Minibinder mutations against a Prolixibacteraceae sorting domain protein

The target is a secretion system C-terminal sorting domain-containing protein from Prolixibacteraceae.

Target sequence: MHEKGISLNWSGTVTGINPEITRSNAIVVYPNPGNGIFTVLGANIISLKVTNLSGKVICTSQTPVFDLSNQPIGIYFVSVKTDRTTVVRKIILN

Starting binder: MSKKNFKNDEEEIKEIFSSDGGSAKKFEKVMKKIGLDPEKIKKLKKVIEEMEKNAEKYGNVEEIVEVFKTMSIEKIKNSMQLIIDNHEKMK

Folding the sequences together gives this model.
């Protein structure tokens, strides 16, 4: 078992729920699913990077809004950099 | 309403979001407290009601609520405006 307790898991447990880390990394993308413009909600967002399933960078943004209306439908990942961590969220373009 | 405990405005907003009941009512109460105009309150309430009915289409409103509980009032206000603006563009 690798040691993840400080940055990924406050308690250092193997399968435990970490509400304090979850609260500090509270990020949601709305709407999800969506068909064009997505809004990232959360505190202290610095930047965004959107990738497709292949890992190709589709766009970056320094504001909490991005537009995928010109992209193929499918699954995308939004990497959200905050003042504390980077959080990844799966979104669906349909 | 009265400012019986003015230093706890953010705590009061967090309590509203943590209360039982429908998310649309919670958002309406918060929007009134932070001073959004009535037209914006009407628009956002409609958006939240639609999301509650169609979670598969729009996502889970409770996740938005949890995020708002971590934010300052100014950030909440700006985020509510972004939701309103984005939703209108989806039409």
């Amino acid at each position: 078992m690798h040691e993840k307790g400080i940055s990924l898991n406050w308690s250092g447990t193997v399968t435990g729920i970490n509400p304090e880390i979850t609260r500090s990394n509270a990020i949601v993308v709305y709407p999800n699913p969506g068909n064009g413009i997505f809004t990232v909600l959360g505190a202290n967002i610095i930047s965004l990077k959107v990738t497709n399933l292949s890992g190709k960078v589709i766009c970056t943004s320094q504001t909490p809004v991005f537009d995928l209306s010109n992209q193929p439908i499918g699954i995308y990942f939004v990497s959200v950099k905050t003042d504390r961590t980077t959080v990844v969220r799966k979104i669906i373009l349909n | 309403m009265s400012k019986k405990n003015f230093k706890n405005d953010e705590e009061e907003i967090k309590e509203i979001f943590s209360s039982d009941g429908g998310s649309a009512k919670k958002f309406e109460k918060v929007m009134k407290k932070i001073g959004l105009d009535p037209e914006k309150i009407k628009k956002l309430k409609k958006v939240i009601e639609e999301m509650e009915k169609n979670a598969e289409k729009y996502g889970n409103v409770e996740e938005i609520v949890e995020v708002f509980k971590t934010m300052s009032i100014e950030k909440i206000k700006n985020s509510m405006q972004l939701i309103i603006d984005n939703h209108e563009k989806m039409k």

All structures and effects on binding described here come from computation, and none from experiment.

The first mutant is K75→D + H87→M. Binder K75 grazes target G42 and N44, and binder H87 hydrogen-bonds to target Y30. The predicted annotation is affinity-neutral, so the starting design remains the incumbent, the design that mutants are made from and compared with. D75 rests against target A43, while M87 makes no lasting contact. The histidine's bond seems dispensable, unless the two mutations offset each other.

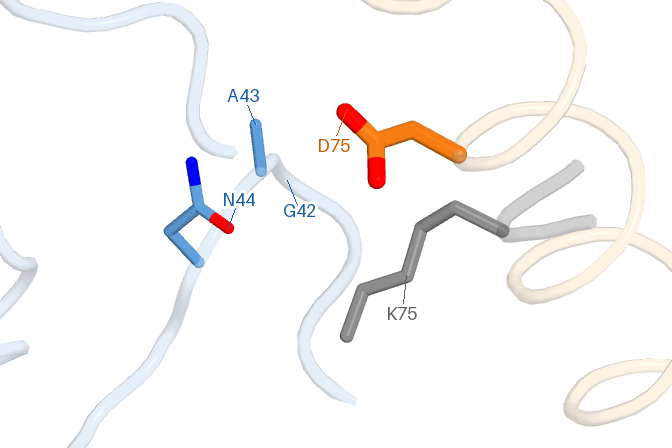
K75→D near target G42, A43 and N44, with the old side chain gray, the new one orange and target residues blue. Each close-up shows one of several predicted models, with close polar atoms joined by dashes; the discussion ignores those that don't recur across predictions.

In M51→Y + L82→V, binder M51 starts against target Y30 and binder L82 against target T39. Following these mutations, the target is predicted to be bound far worse than by the incumbent. No reliable pose emerges. Tyrosine may crowd target Y30, or valine may be too short and a poorer helix former.

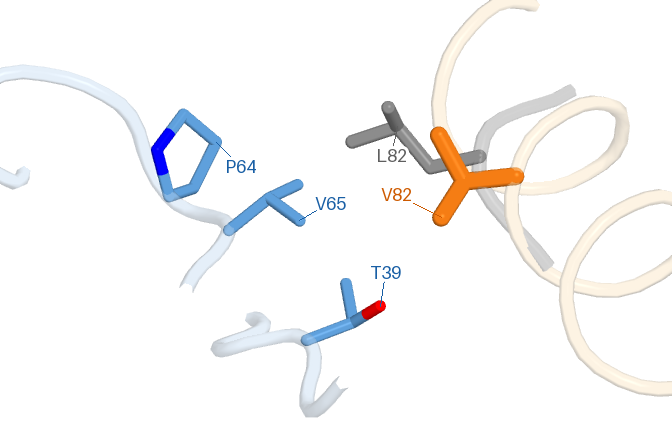
L82→V with target T39, P64 and V65.

K57→R + L82→T changes a binder loop lysine that skims target N32 and P33, along with the same leucine. This mutant is modelled to engage the target less strongly than the incumbent does. Its placement is uncertain. Threonine, like valine, is short and β-branched, which suggests a shared problem, though the arginine could contribute.

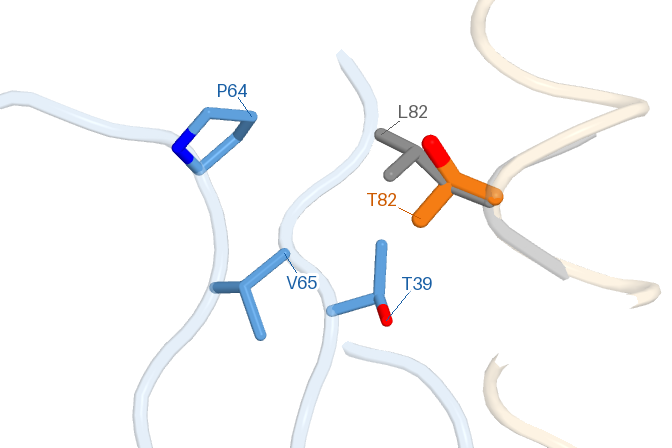
L82→T, laid onto the earlier design's pose, with target T39, P64 and V65.

I83→A + K89→R alters binder I83, which lies against target Y30 and L41, and binder K89, which leans on target I37. The pair is predicted to be strongly affinity-reducing. The model cannot place the binder with confidence. Alanine removes most of a hydrophobic side chain, a likelier cause than the conservative switch to arginine.

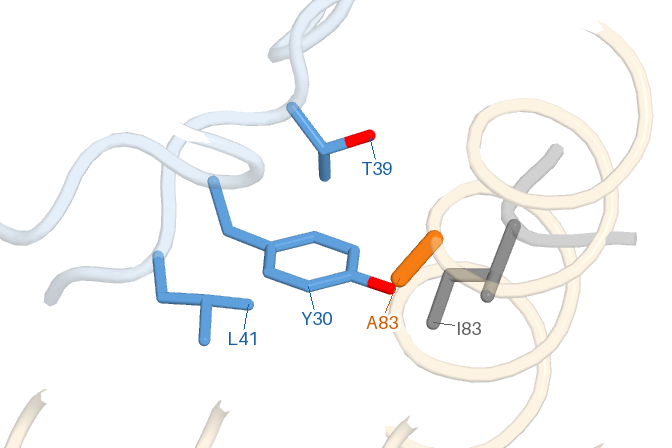
I83→A with target Y30, T39 and L41.

Next is Y58→F + S79→L. Binder Y58 shares a backbone hydrogen bond with target N32, and binder S79 only brushes target L41. With these mutations, the target is expected to be bound far worse than by the incumbent. No dependable pose is found. Phenylalanine retains the backbone groups, so the lost hydroxyl or a poorly fitting leucine is more plausibly responsible.

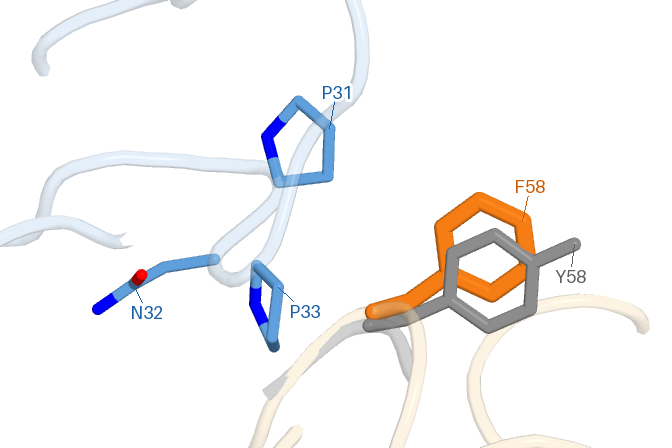
Y58→F with target P31, N32 and P33.

E63→I + I83→Y replaces binder E63, at the fringe of target V28, and the isoleucine against target Y30 and L41. The mutant engages the target far less strongly than the incumbent in the prediction. Its binding geometry is unresolved. Both a smaller and a larger residue at binder position 83 have now accompanied large losses, hinting at a snug fit, although neither comes alone.

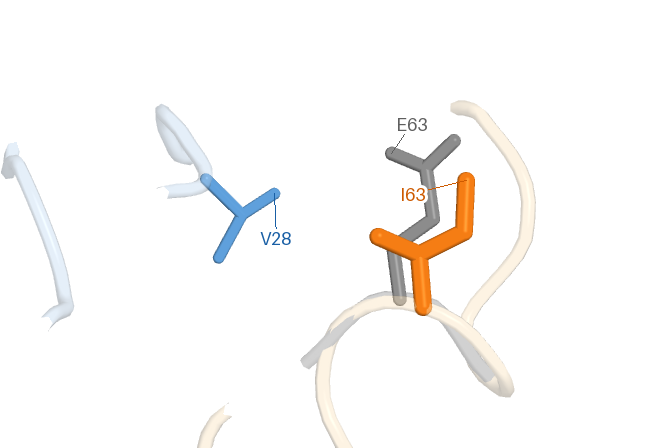
E63→I, laid onto the earlier design's pose, with target V28.

N86→K replaces a binder asparagine that touches target I37 and hydrogen-bonds to target T39. The computed annotation is affinity-reducing. K86 reaches target P31 and bonds to the backbone of target I37, but the T39 bond disappears and binder M90 leaves target P31. A charged group that can only donate hydrogen bonds may suit this uncharged site less well than an amide.

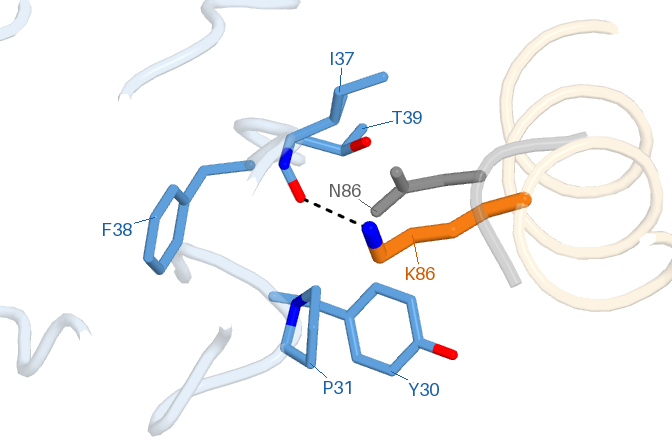
N86→K with target Y30, P31, I37, F38 and T39.

N8→S + G22→S changes two binder loop residues with no stable contact to the target. Following this pair, the target is predicted to be bound better, and the mutant becomes the incumbent. Neither serine settles against the target, so the contacts do not explain the gain.

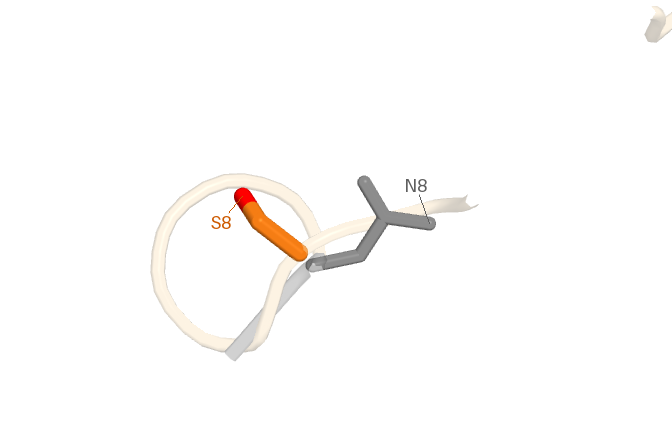
N8→S, with no target residue close enough to draw.

K75→Q swaps a binder lysine that now grazes only target N44. The mutant is modelled to engage the target about as strongly as the incumbent, and is not kept. Q75 meets target A43 and hydrogen-bonds to target N44. These additions may count for little because exposed polar groups are already well satisfied by water.

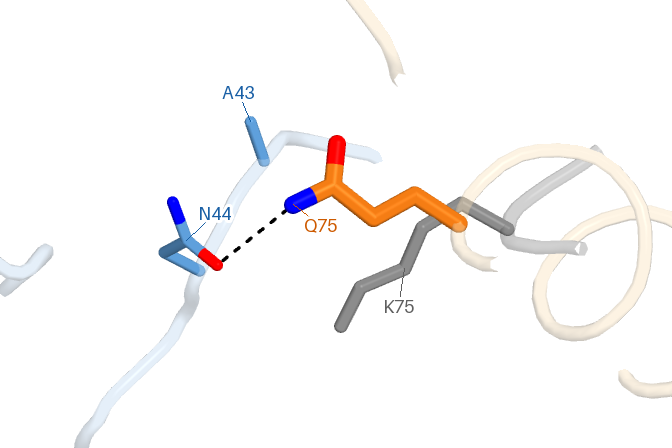
K75→Q with target A43 and N44.

In K57→T + L82→M, binder K57 starts just within reach of target P33, and binder L82 against target T39. The predicted annotation is affinity-reducing. T57 remains peripheral, while M82 spreads over target T39, P64 and V65. Wider contact does not ensure a better fit: methionine's flexibility may carry a cost, or threonine may disturb the binder loop.

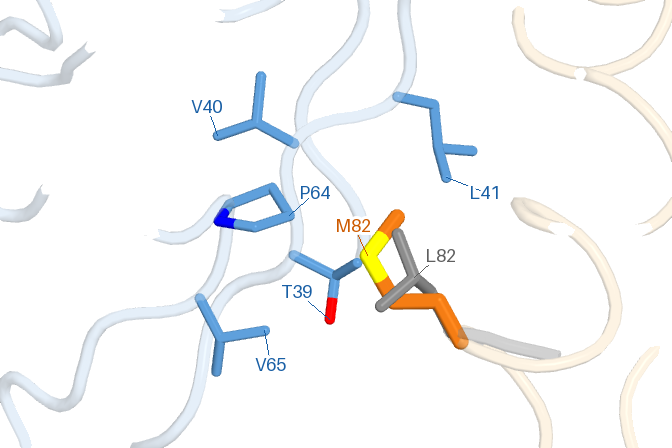
L82→M, with the old binder laid onto the new pose, beside target T39, L41, P64 and V65.

I64→F + L82→E changes binder I64, which sits on target Y30 and L41, and again the leucine on target T39. After these mutations, the target is expected to be bound far worse than by the incumbent. F64 adds target V28 and E82 still touches target T39, but binder Y58 and G59 lose their backbone bonds to target N32. The ring may wedge that loop away, and glutamate brings a charge to a largely nonpolar surface.

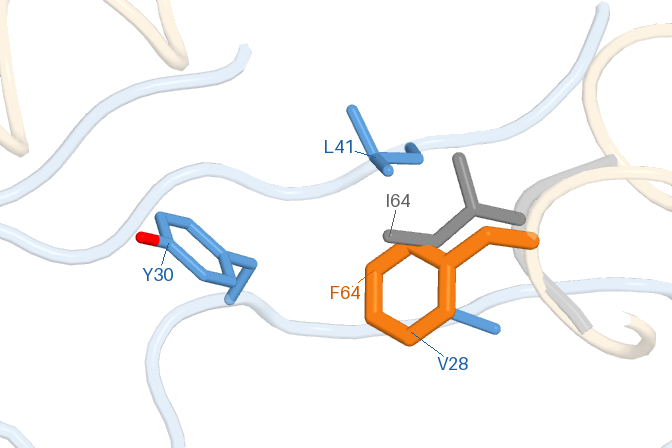
I64→F, with the old binder laid onto the new pose, beside target V28, Y30 and L41.

S79→N lengthens the binder serine at the edge of target L41. The mutant is predicted to engage the target more strongly, and it takes over as the incumbent. N79 packs against target L41 and hydrogen-bonds to the backbone of target G42, apparently supplying reach that serine lacks and polarity that leucine lacks. The gain comes even though binder L82 leaves target T39, and binder N86 trades target I37 and T39 for target V65.

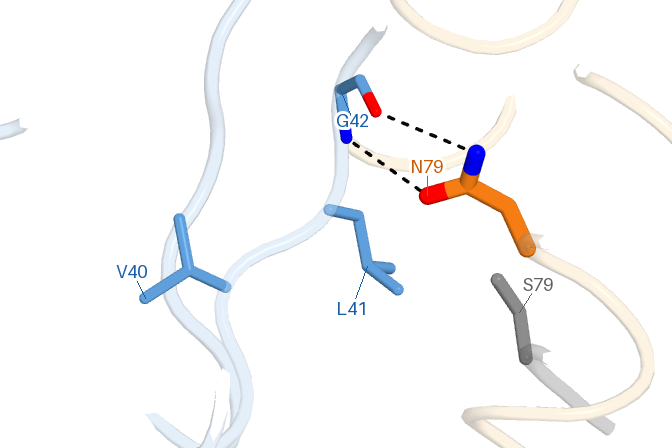
S79→N with target V40, L41 and G42.

I64→Y + V67→W puts aromatic rings in place of binder I64, on target Y30 and L41, and binder V67, on target A26, I27 and V28. The pair is computed to be strongly affinity-reducing. No credible pose results. As with phenylalanine at binder position 64, the added bulk probably exceeds the room available against this face of the target.

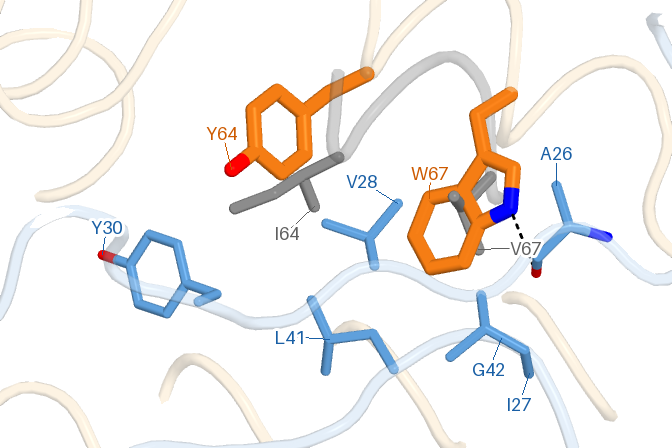
I64→Y + V67→W with target A26, I27, V28, Y30 and L41.

In V65→I + N86→Q, binder V65 has no persistent target contact, and binder N86 touches the target's own V65. Following these mutations, the target is predicted to be bound better, making this the new incumbent. Binder I65 stays off the interface. Q86 lies across target Y30, P31, I37 and T39, hydrogen-bonding to T39 and the I37 backbone, and binder L82 settles on target T39 and L41. Glutamine seems to combine the reach of lysine with the amide of asparagine, though its effect is not separated from that of I65.

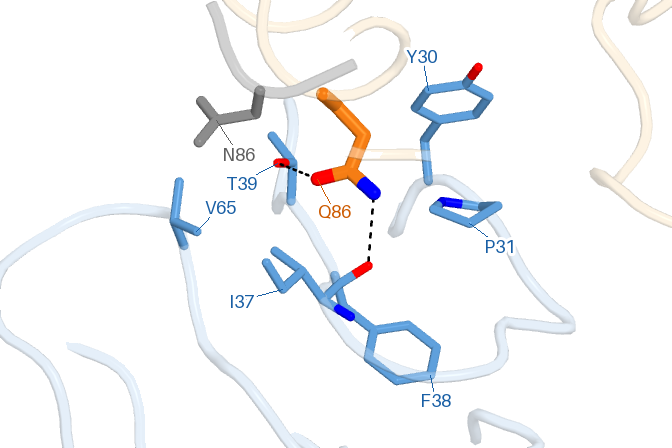
N86→Q with target Y30, P31, I37, F38, T39 and V65.

G59→D + E63→I changes binder residues now in marginal contact with target N32 and V28, respectively. The mutant is modelled to engage the target far less strongly than the incumbent does. I63 gains packing against target V28 and D59 remains marginal, but binder Y58 loses its backbone bond to target N32. The loop may need glycine's conformational freedom. However, E63→I has now appeared in two large losses and could also be at fault.

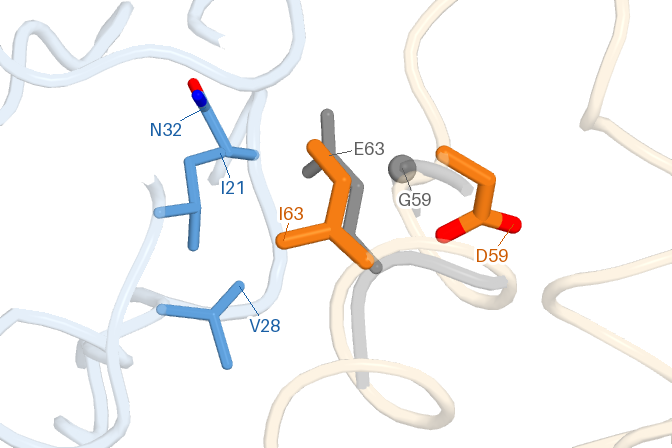
G59→D + E63→I with target I21, V28 and N32.

N79→S restores the original residue where the binder's asparagine contacts target L41 and bonds to the G42 backbone. The predicted annotation is strongly affinity-reducing. Serine forfeits that bond and hardly reaches target L41. Binder L82 also loses target L41 and P64, and binder Q86 loses its packing on target T39. This single reversal suggests that the asparagine helps seat the whole helix.

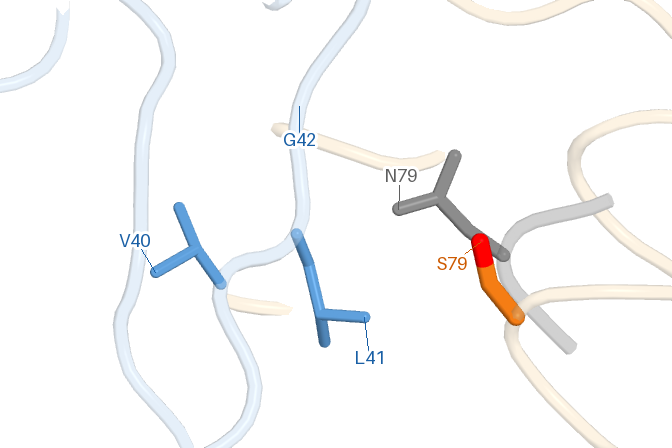
N79→S with target V40, L41 and G42.

K75→Q returns in a background where binder K75 already touches target A43 and hydrogen-bonds to target N44. With glutamine, the target is expected to be bound about as well as by the incumbent, which stays. Q75 reproduces those contacts, so the positive charge appears unnecessary.

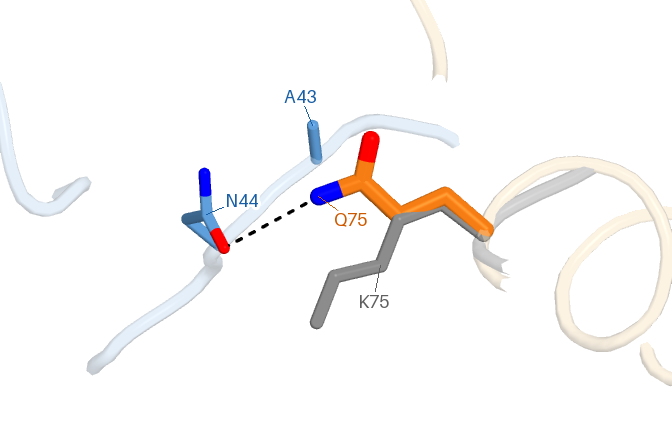
K75→Q, with the old binder laid onto the new pose, beside target A43 and N44.

K91→Q changes the binder's C-terminal residue, which has no regular contact with the target. The mutant engages the target more strongly in the prediction and becomes the incumbent. Q91 makes no regular contact either, leaving the gain without an explanation at the interface.

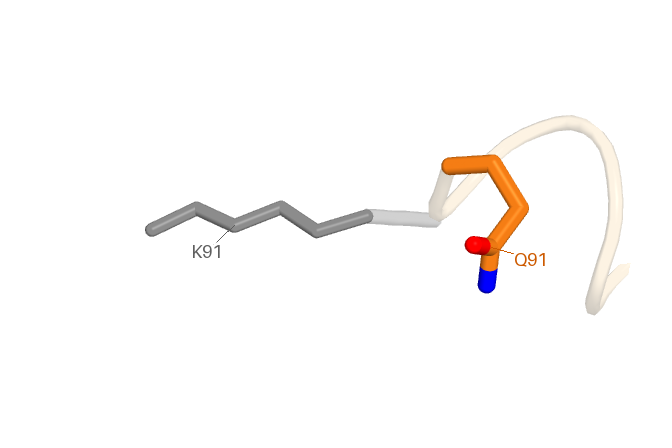
K91→Q, with no target residue near enough to show.

E56→K reverses the charge of a binder loop residue that skims target P33. The computed annotation is affinity-neutral, and the mutation is not retained. K56 touches target P33 just as lightly, and probably faces mostly solvent.

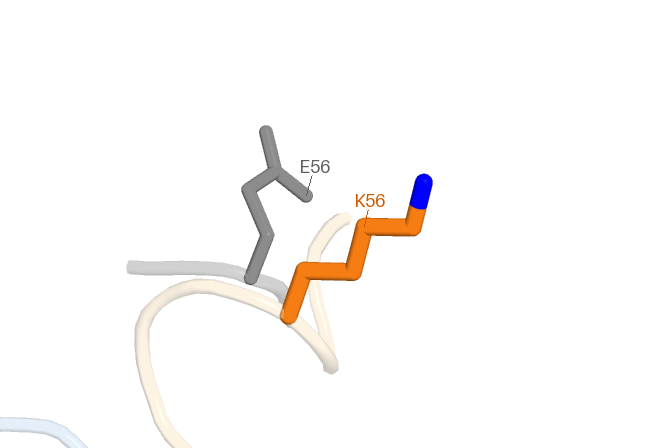
E56→K, with no target residue within drawing distance.

The best design overall carries N8→S + G22→S + V65→I + S79→N + N86→Q + K91→Q. It is predicted to bind far better than the starting design, with a confidently modelled interface.

Final binder: MSKKNFKSDEEEIKEIFSSDGSSAKKFEKVMKKIGLDPEKIKKLKKVIEEMEKNAEKYGNVEEIIEVFKTMSIEKIKNNMQLIIDQHEKMQ

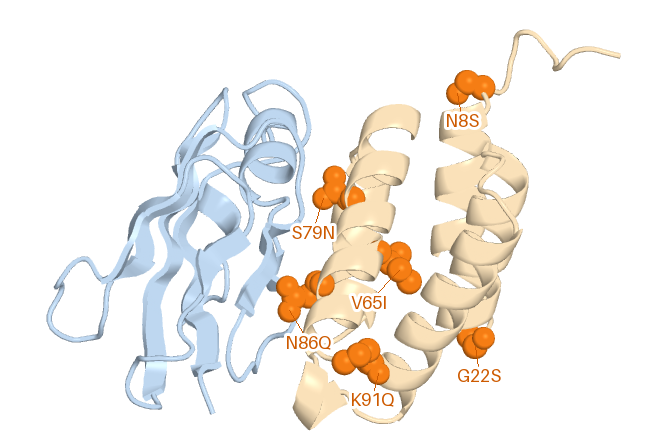
The final complex, with the target pale blue, the binder pale orange and side chains that differ from the start as orange spheres.

For this target, the predictions favor moderately sized hydrophobic side chains over the surface formed by target A26 to V28, Y30, T39 and L41. The binder supplies M51, I64, V67, L82 and I83. Every mutant that alters one of these fares worse, although each carries two mutations, so individual preferences remain inferences.

Around that core, the predictions favor neutral amides that reach the target's backbone. Binder N79, bonding to target G42, has the clearest support, followed by binder Q86, bonding to target I37 and T39. They also favor preserving the binder's Y58–G59 loop against target N32. Binder positions 56 and 75 appear tolerant of charge changes, and the gains from distant mutations offer no contact rule. The choices to avoid, on these predictions, are aromatic bulk in the core, short or charged replacements for binder L82 and I83, serine or leucine at binder position 79, lysine at 86, and probably aspartate at 59 and isoleucine at 63.